Client: The target is UPF0235 protein IB286_00140, from Gammaproteobacteria.

Target sequence: MSPYYRWQGEELQLFVHCQPGASKEEFAGQHGDRLKIRLRAAATEGQANKALISFLAKQFKVGKAEIELSSGAQSRQKTLKIKQPNRLPEELEITAP

Starting binder: DPERTPFEAALASPELRARLAAAGFRLFVRFKDGFYEIWLYDREEGESVPVFRARPDGAPDAEAVRSLRELLRRVAGTPAEREALRDLLRAQ

Structure prediction before any mutation:
Amino acid sequence: MSPYYRWQGEELQLFVHCQPGASKEEFAGQHGDRLKIRLRAAATEGQANKALISFLAKQFKVGKAEIELSSGAQSRQKTLKIKQPNRLPEELEITAP
Amino acid sequence: DPERTPFEAALASPELRARLAAAGFRLFVRFKDGFYEIWLYDREEGESVPVFRARPDGAPDAEAVRSLRELLRRVAGTPAEREALRDLLRAQ
């Protein structure tokens, strides 16, 4: 059981640790109790948040509007909610809801 | 990787998703152990059931595609057909 996600009905809650300024965007394993995500965006809070939402939207096959950054807008440790993901990525061992 | 699963692209059809939603189902895809899996979340029961599994590295055979289309057609059928389908899926 992975500590970095929870289901609430059809909504997936993710607890992430963001690493901006990377050479590519990817899931990078577990960092503590959080999912580490590398982002190409510069370390500015607005650019990193936008890149994170765009990356997750592509990975979970949802529109950006279906992703809420619920905490950590100015922190590397963020919590997001993804409404009704259409895809669960292989790199994440997320059980079906 | 996402462009290597034509079933996922075909199953993203707004018409198909609307038919599933009307029957109380939401379709989603999970990749696990080198397979992709198609799941239905059953909103009436509050649980997910797997309905299809294939390796993404090969072309899907026509029989598997036909079987999945028939299952999804029954989801869009009458209420009696949908209840029979739910019973079948729960029986494993």

Consultant: All structures and binding outcomes here are computer predictions rather than measurements.

Client: What does the binder mutation F31E do in the first step?

Consultant: F31E is computed to be favorable and becomes the current lead. On the binder's first strand, either side chain lies against target R87 and E90, with the backbone hydrogen-bonded to target L88. Glutamate adds a salt bridge to R87, which probably explains the gain.

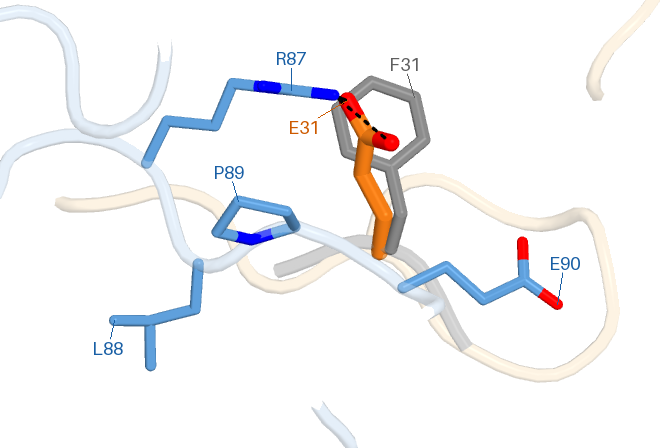
F31E beside target R87, L88 and E90, with the old side chain gray, the new one orange and target residues blue. Dashes in these pictures mark polar contacts in a single prediction; a bond that most other predictions lack is treated as absent in the text.

Client: What about L27F, F28Y and D33P together?

Consultant: They come out far behind in the prediction, with no reliable bound structure. In the current lead, binder L27 grazes target N86, binder F28 rests on target N86, L88, A96 and P97, and the backbone of binder loop residue D33 hydrogen-bonds to target E90. Proline lacks an amide hydrogen and might break that bond, but the three effects cannot be separated.

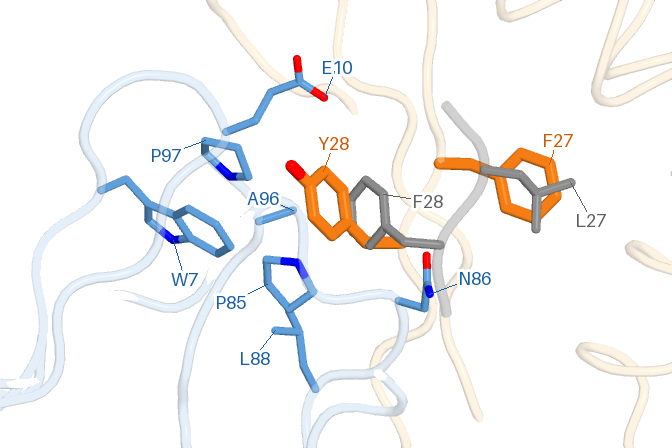
F28Y and L27F near target N86, L88, A96 and P97.

Client: And R26L, E31N and K32Y?

Consultant: These are expected to hurt greatly, and the complex cannot be placed with confidence. The first strand gives up the charges that pair binder R26 with target E10 and binder E31 with target R87, while binder K32 only skims target E90 beforehand. Which change matters is unclear.

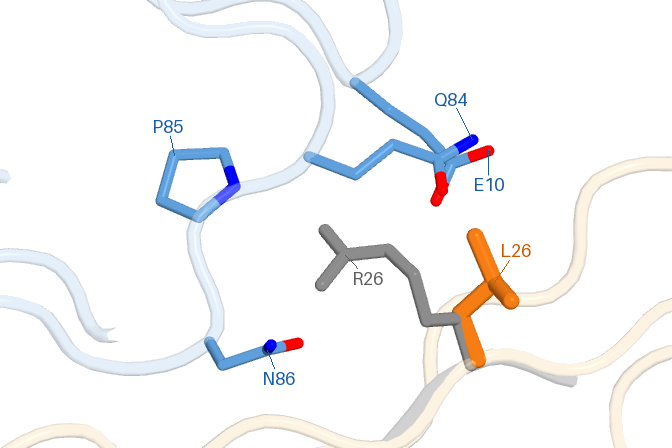
R26L, laid onto the earlier design's pose, near target E10, Q84 and P85.

Client: How do R26Q and E31R fare?

Consultant: The pair is computed to be strongly unfavorable, again without a dependable pose. Neither new side chain can keep its predecessor's salt bridge, to target E10 or R87, though this step cannot blame either alone.

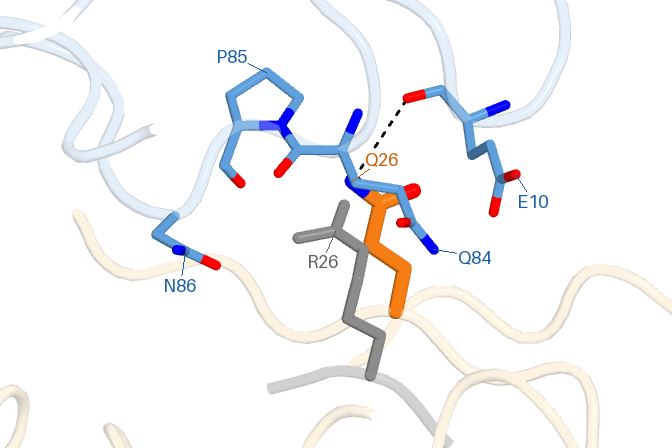
R26Q near target E10, Q84, P85 and N86.

Client: What happens with A12Y, F28I and E47R?

Consultant: They come out ahead in the prediction, and all three carry forward. On the binder's first helix, Y12 reaches target K61 and N86, where alanine has no stable contact. Binder I28 keeps target L88 and P97 but releases N86 and A96, and binder position 47 still only brushes target P97. Binder R17 and R30 also pick up target N86 and T95, respectively. Tyrosine's reach plausibly contributes.

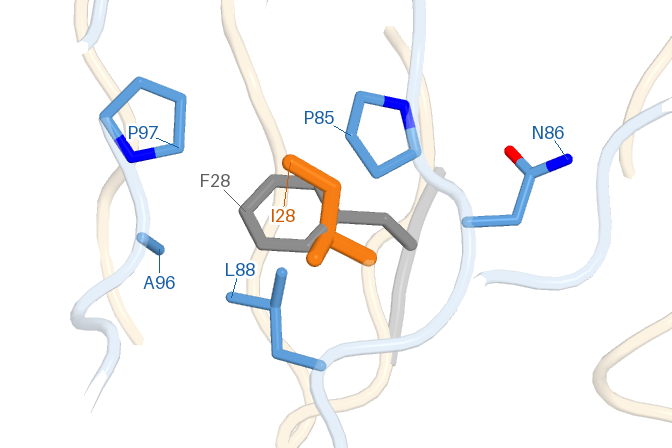
F28I near target N86, L88, A96 and P97.

Client: And Y12N alone?

Consultant: Y12N is expected to hurt, so tyrosine stays. The shorter asparagine loses touch with target K61 and N86, suggesting that the aromatic ring supplies useful packing.

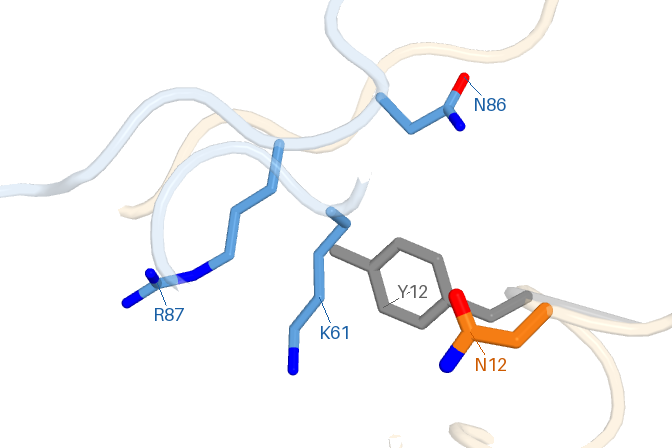
Y12N near target K61, N86 and R87.

Client: What does R43N do?

Consultant: It leaves the prediction about level and is not kept. This binder loop residue loses its salt bridge and most of its contact with target E10, so that pairing appears dispensable here.

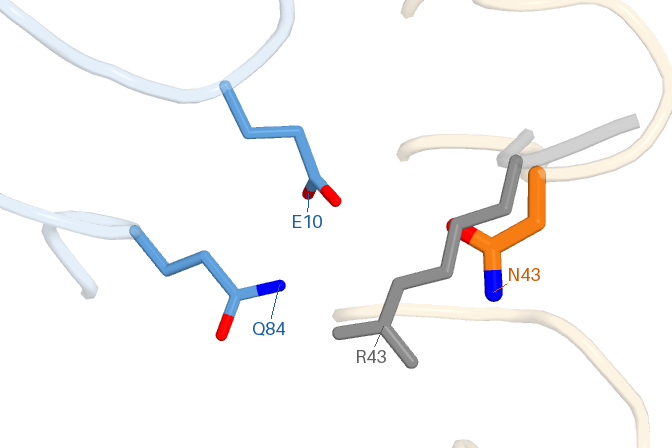
R43N near target E10 and Q84.

Client: How about R26H with P56R?

Consultant: This step is computed to be favorable, and both mutations join the current lead. Binder H26 drops the salt bridge to target E10 but retains hydrogen bonds to target N86 and the backbone of Q84 and P85. In a binder loop, R56 pairs with target E90, where proline makes no lasting contact. That added charge pair may drive the gain, although neither mutation is tested alone.

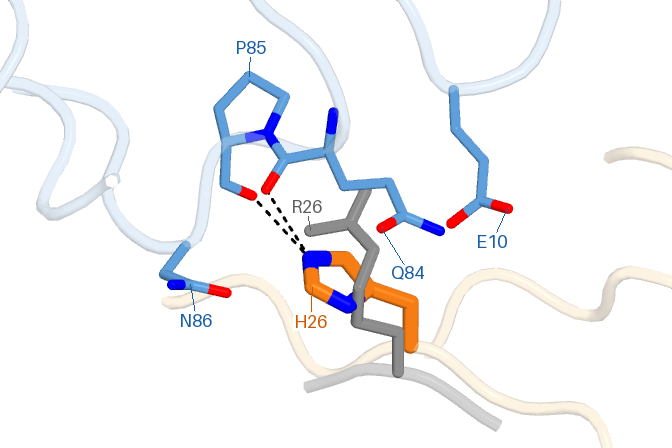
R26H near target E10, Q84, P85 and N86.

Client: What follows from Y12I, I28F and E31Q?

Consultant: The set comes out behind in the prediction. Binder I12 loses tyrosine's contacts with target K61, N86 and R87. Binder Q31 trades the salt bridge to target R87 for a hydrogen bond and loses backbone pairing with target L88 and E90. Binder F28 regains target N86 and A96, apparently without making up the difference.

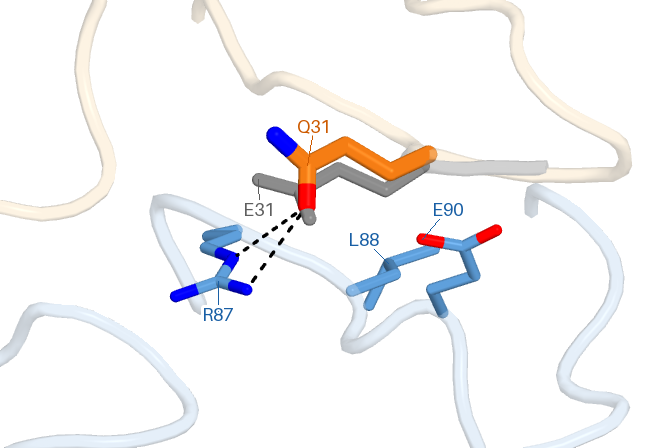
E31Q near target R87, L88 and E90.

Client: And H26R, K32R and S48Q?

Consultant: Together they are expected to hurt badly. Binder R26 restores the salt bridge to target E10, and binder position 32 stays peripheral. On the binder's third strand, however, Q48 loses serine's hydrogen bonds to target P97, and binder I28 and Y41 also lose that proline. A loosened hold there is a possible cause.

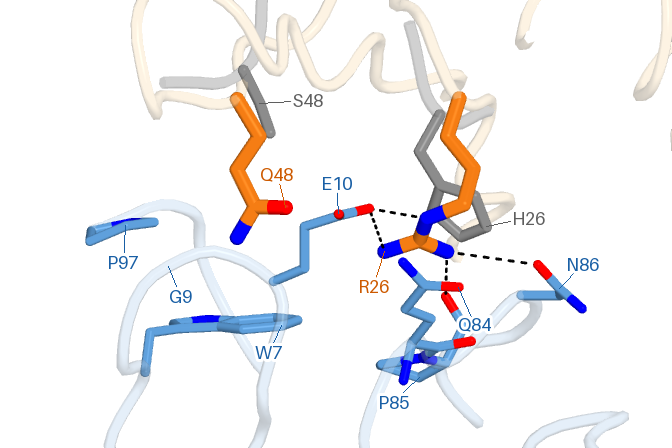
H26R and S48Q near target E10, Q84, N86 and P97.

Client: What about K32H with S48M?

Consultant: The predicted result is essentially unchanged, so the current lead stands. Binder H32 still hardly meets target E90. The same hydrogen bonds and neighboring contacts to target P97 disappear, but binder M48, I28 and W39 now gather against target W7. This hydrophobic packing may offset the loss.

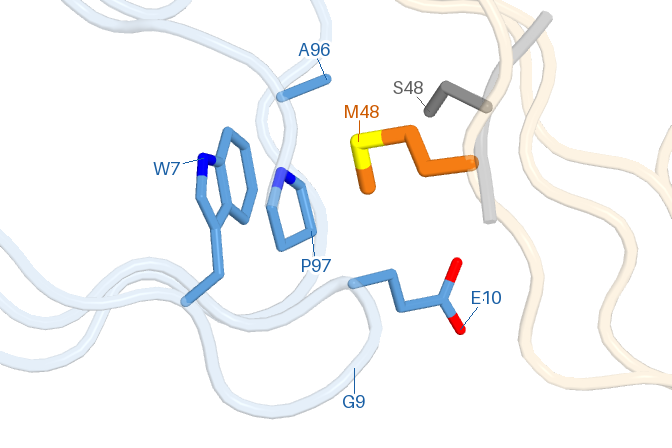
S48M near target W7, A96 and P97.

Client: How do R30F and R43K compare?

Consultant: They are computed to be unfavorable. Binder K43 preserves the salt bridge to target E10. Binder F30 keeps target L88 and gains A96, but loses target T95 and arginine's hydrogen bond to the target I94 backbone, which a phenyl ring cannot make. Binder E31 also loses backbone pairing with target L88. The contacts point toward position 30 without isolating it.

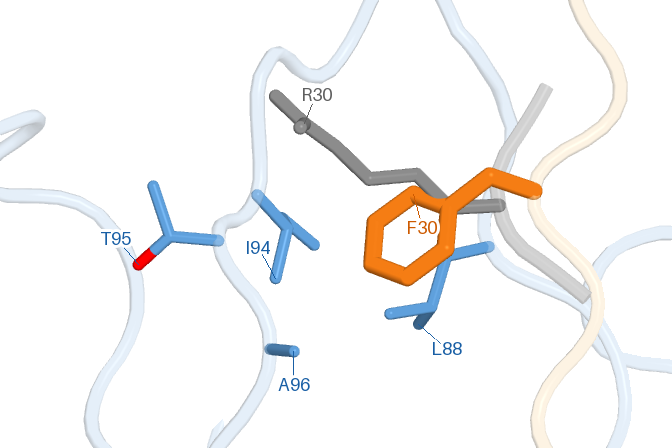
R30F near target L88, I94, T95 and A96.

Client: And I28Y?

Consultant: I28Y comes out about even in the prediction, and isoleucine stays. Beyond target L88 and P97, tyrosine reaches target W7, P85 and A96 and hydrogen-bonds to E10. Meanwhile binder R43 and S48 lose packing against target E10 and P97, respectively, so gains and losses may cancel.

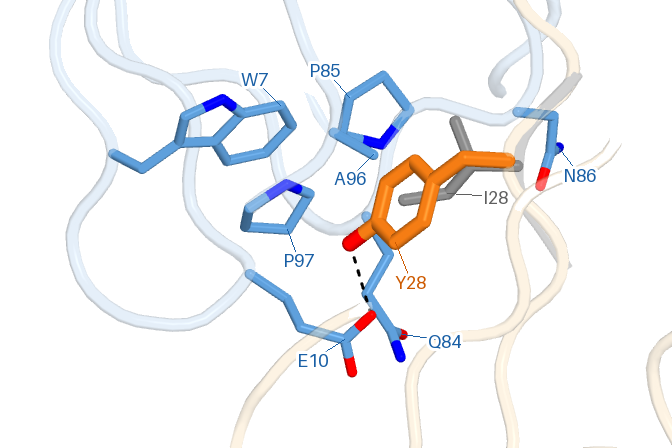
I28Y near target W7, E10, P85, A96 and P97.

Client: What do R17Y, V29L and R47L do?

Consultant: They fall far behind in the prediction. On the binder's second helix, Y17 loses arginine's hydrogen bond and packing with target N86, and binder Y12 comes away from target K61, N86 and R87. Binder L29 keeps its backbone bonds and L47 remains marginal, so the lost helix contacts are the likeliest explanation, whichever mutation causes them.

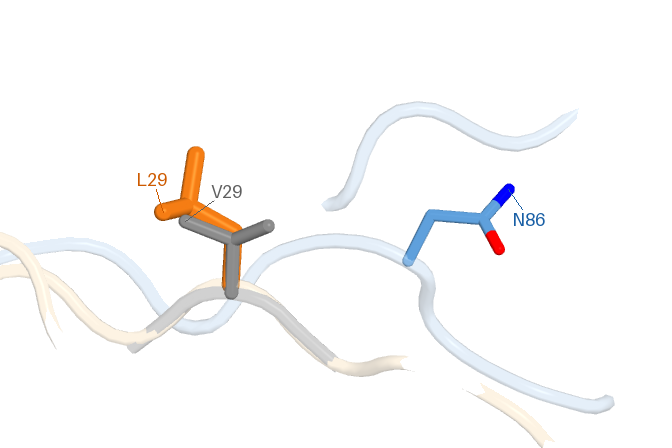
V29L near target N86.

Client: How about R17V with H26Q?

Consultant: This pair is computed to be highly unfavorable. Binder V17 no longer reaches target N86. Binder Q26 holds the backbone of target Q84 and P85 but loses its bond to N86, and binder Y12 loses that residue too. Surrounding this target asparagine appears to matter.

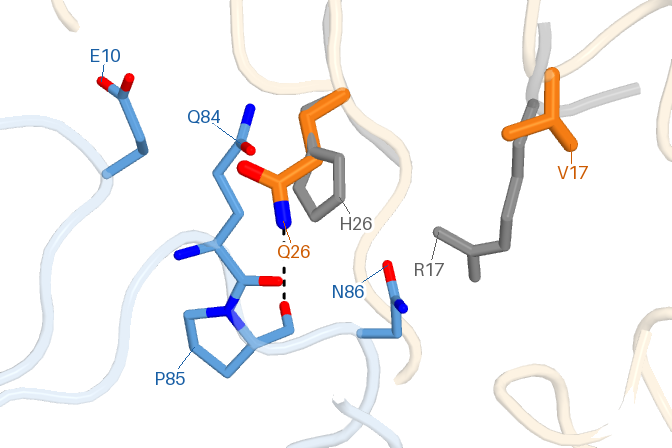
H26Q and R17V near target Q84, P85 and N86.

Client: What does E31R do by itself?

Consultant: It is expected to make little difference and is not adopted. Arginine puts a like charge beside target R87, but keeps the packing there and the backbone bond to target L88. Binder E8 takes over the salt bridge to target R87, which may compensate.

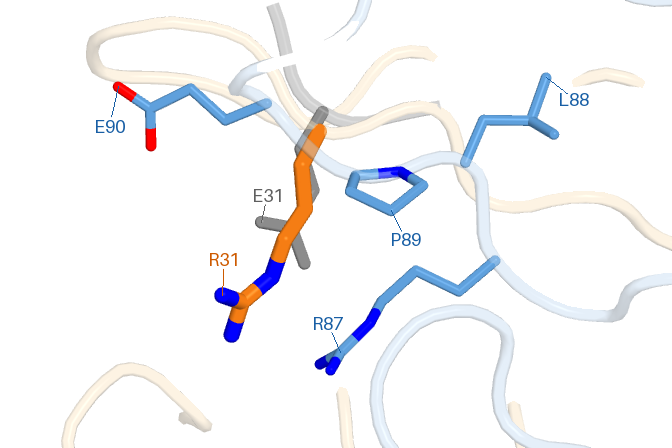
E31R near target R87, L88 and E90.

Client: And V29W with R30W?

Consultant: The two are expected to hurt severely. Binder W29 keeps its backbone bonds and adds contact with target K61 and R87, while binder W30 exchanges target I94 and T95 for A96. Binder Y12 and E31 lose packing against target R87, and E31 loses its backbone bond to target L88. Adjacent bulky rings may distort the strand pairing.

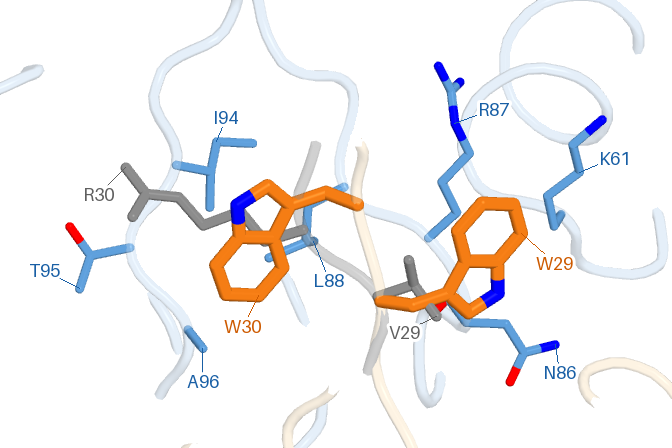
V29W and R30W near target K61, R87, L88 and A96.

Client: What about I28W and V65S?

Consultant: They come out far behind in the prediction. Binder W28 adds target N86 and A96, yet binder Y12 loses target R87, and binder R30 and E31 lose their respective packing and backbone bond with target L88. Position 65, on the binder's third helix, has no persistent target contact either way. Serine there might weaken the fold, so the cause remains open.

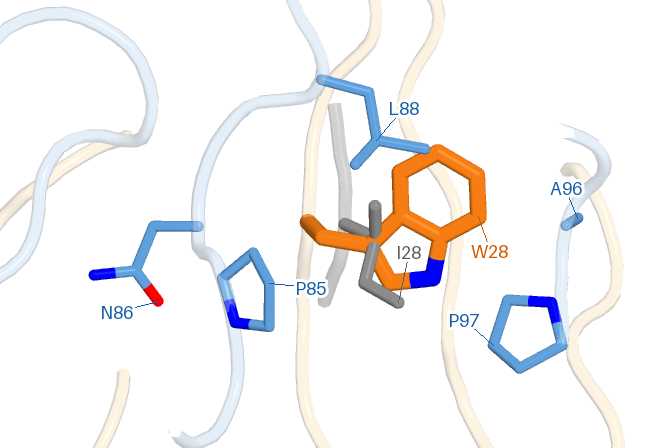
I28W near target N86, L88, A96 and P97.

Client: Which design is best overall?

Consultant: The lead from the eighth step, carrying A12Y, R26H, F28I, F31E, E47R and P56R. It comes out far ahead of the start in the prediction, with a confidently modelled interface.

Final binder: DPERTPFEAALYSPELRARLAAAGFHLIVREKDGFYEIWLYDREEGRSVPVFRARRDGAPDAEAVRSLRELLRRVAGTPAEREALRDLLRAQ

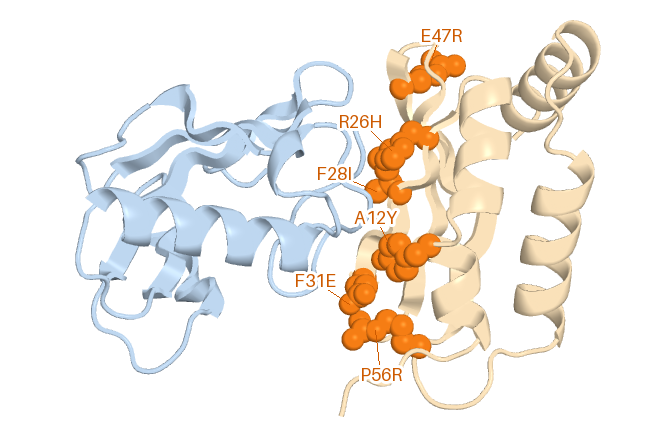
The whole final complex, with the target pale blue, the binder pale orange and side chains that differ from the start as orange spheres.

Client: So what does this target want from a binder?

Consultant: The predictions favor a binder strand whose V29 and E31 pair backbone to backbone with the target loop at N86, L88 and E90. Around target N86, they favor an aromatic ring at binder position 12 and hydrogen-bonding side chains such as binder R17 and H26. Target R87 and E90 appear to suit opposite charges, supplied by binder E31 and R56, while binder R30 reaches the target I94 backbone.

Near target P97, binder position 28 accepts isoleucine or tyrosine, and position 48 seems to need either serine's hydrogen bonding or replacement packing like methionine's. Salt bridges to target E10 look less important. The predictions argue against combinations that strip contacts from target N86, release target P97 without compensation, or crowd the binder's first strand with tryptophans at the expense of its backbone pairing.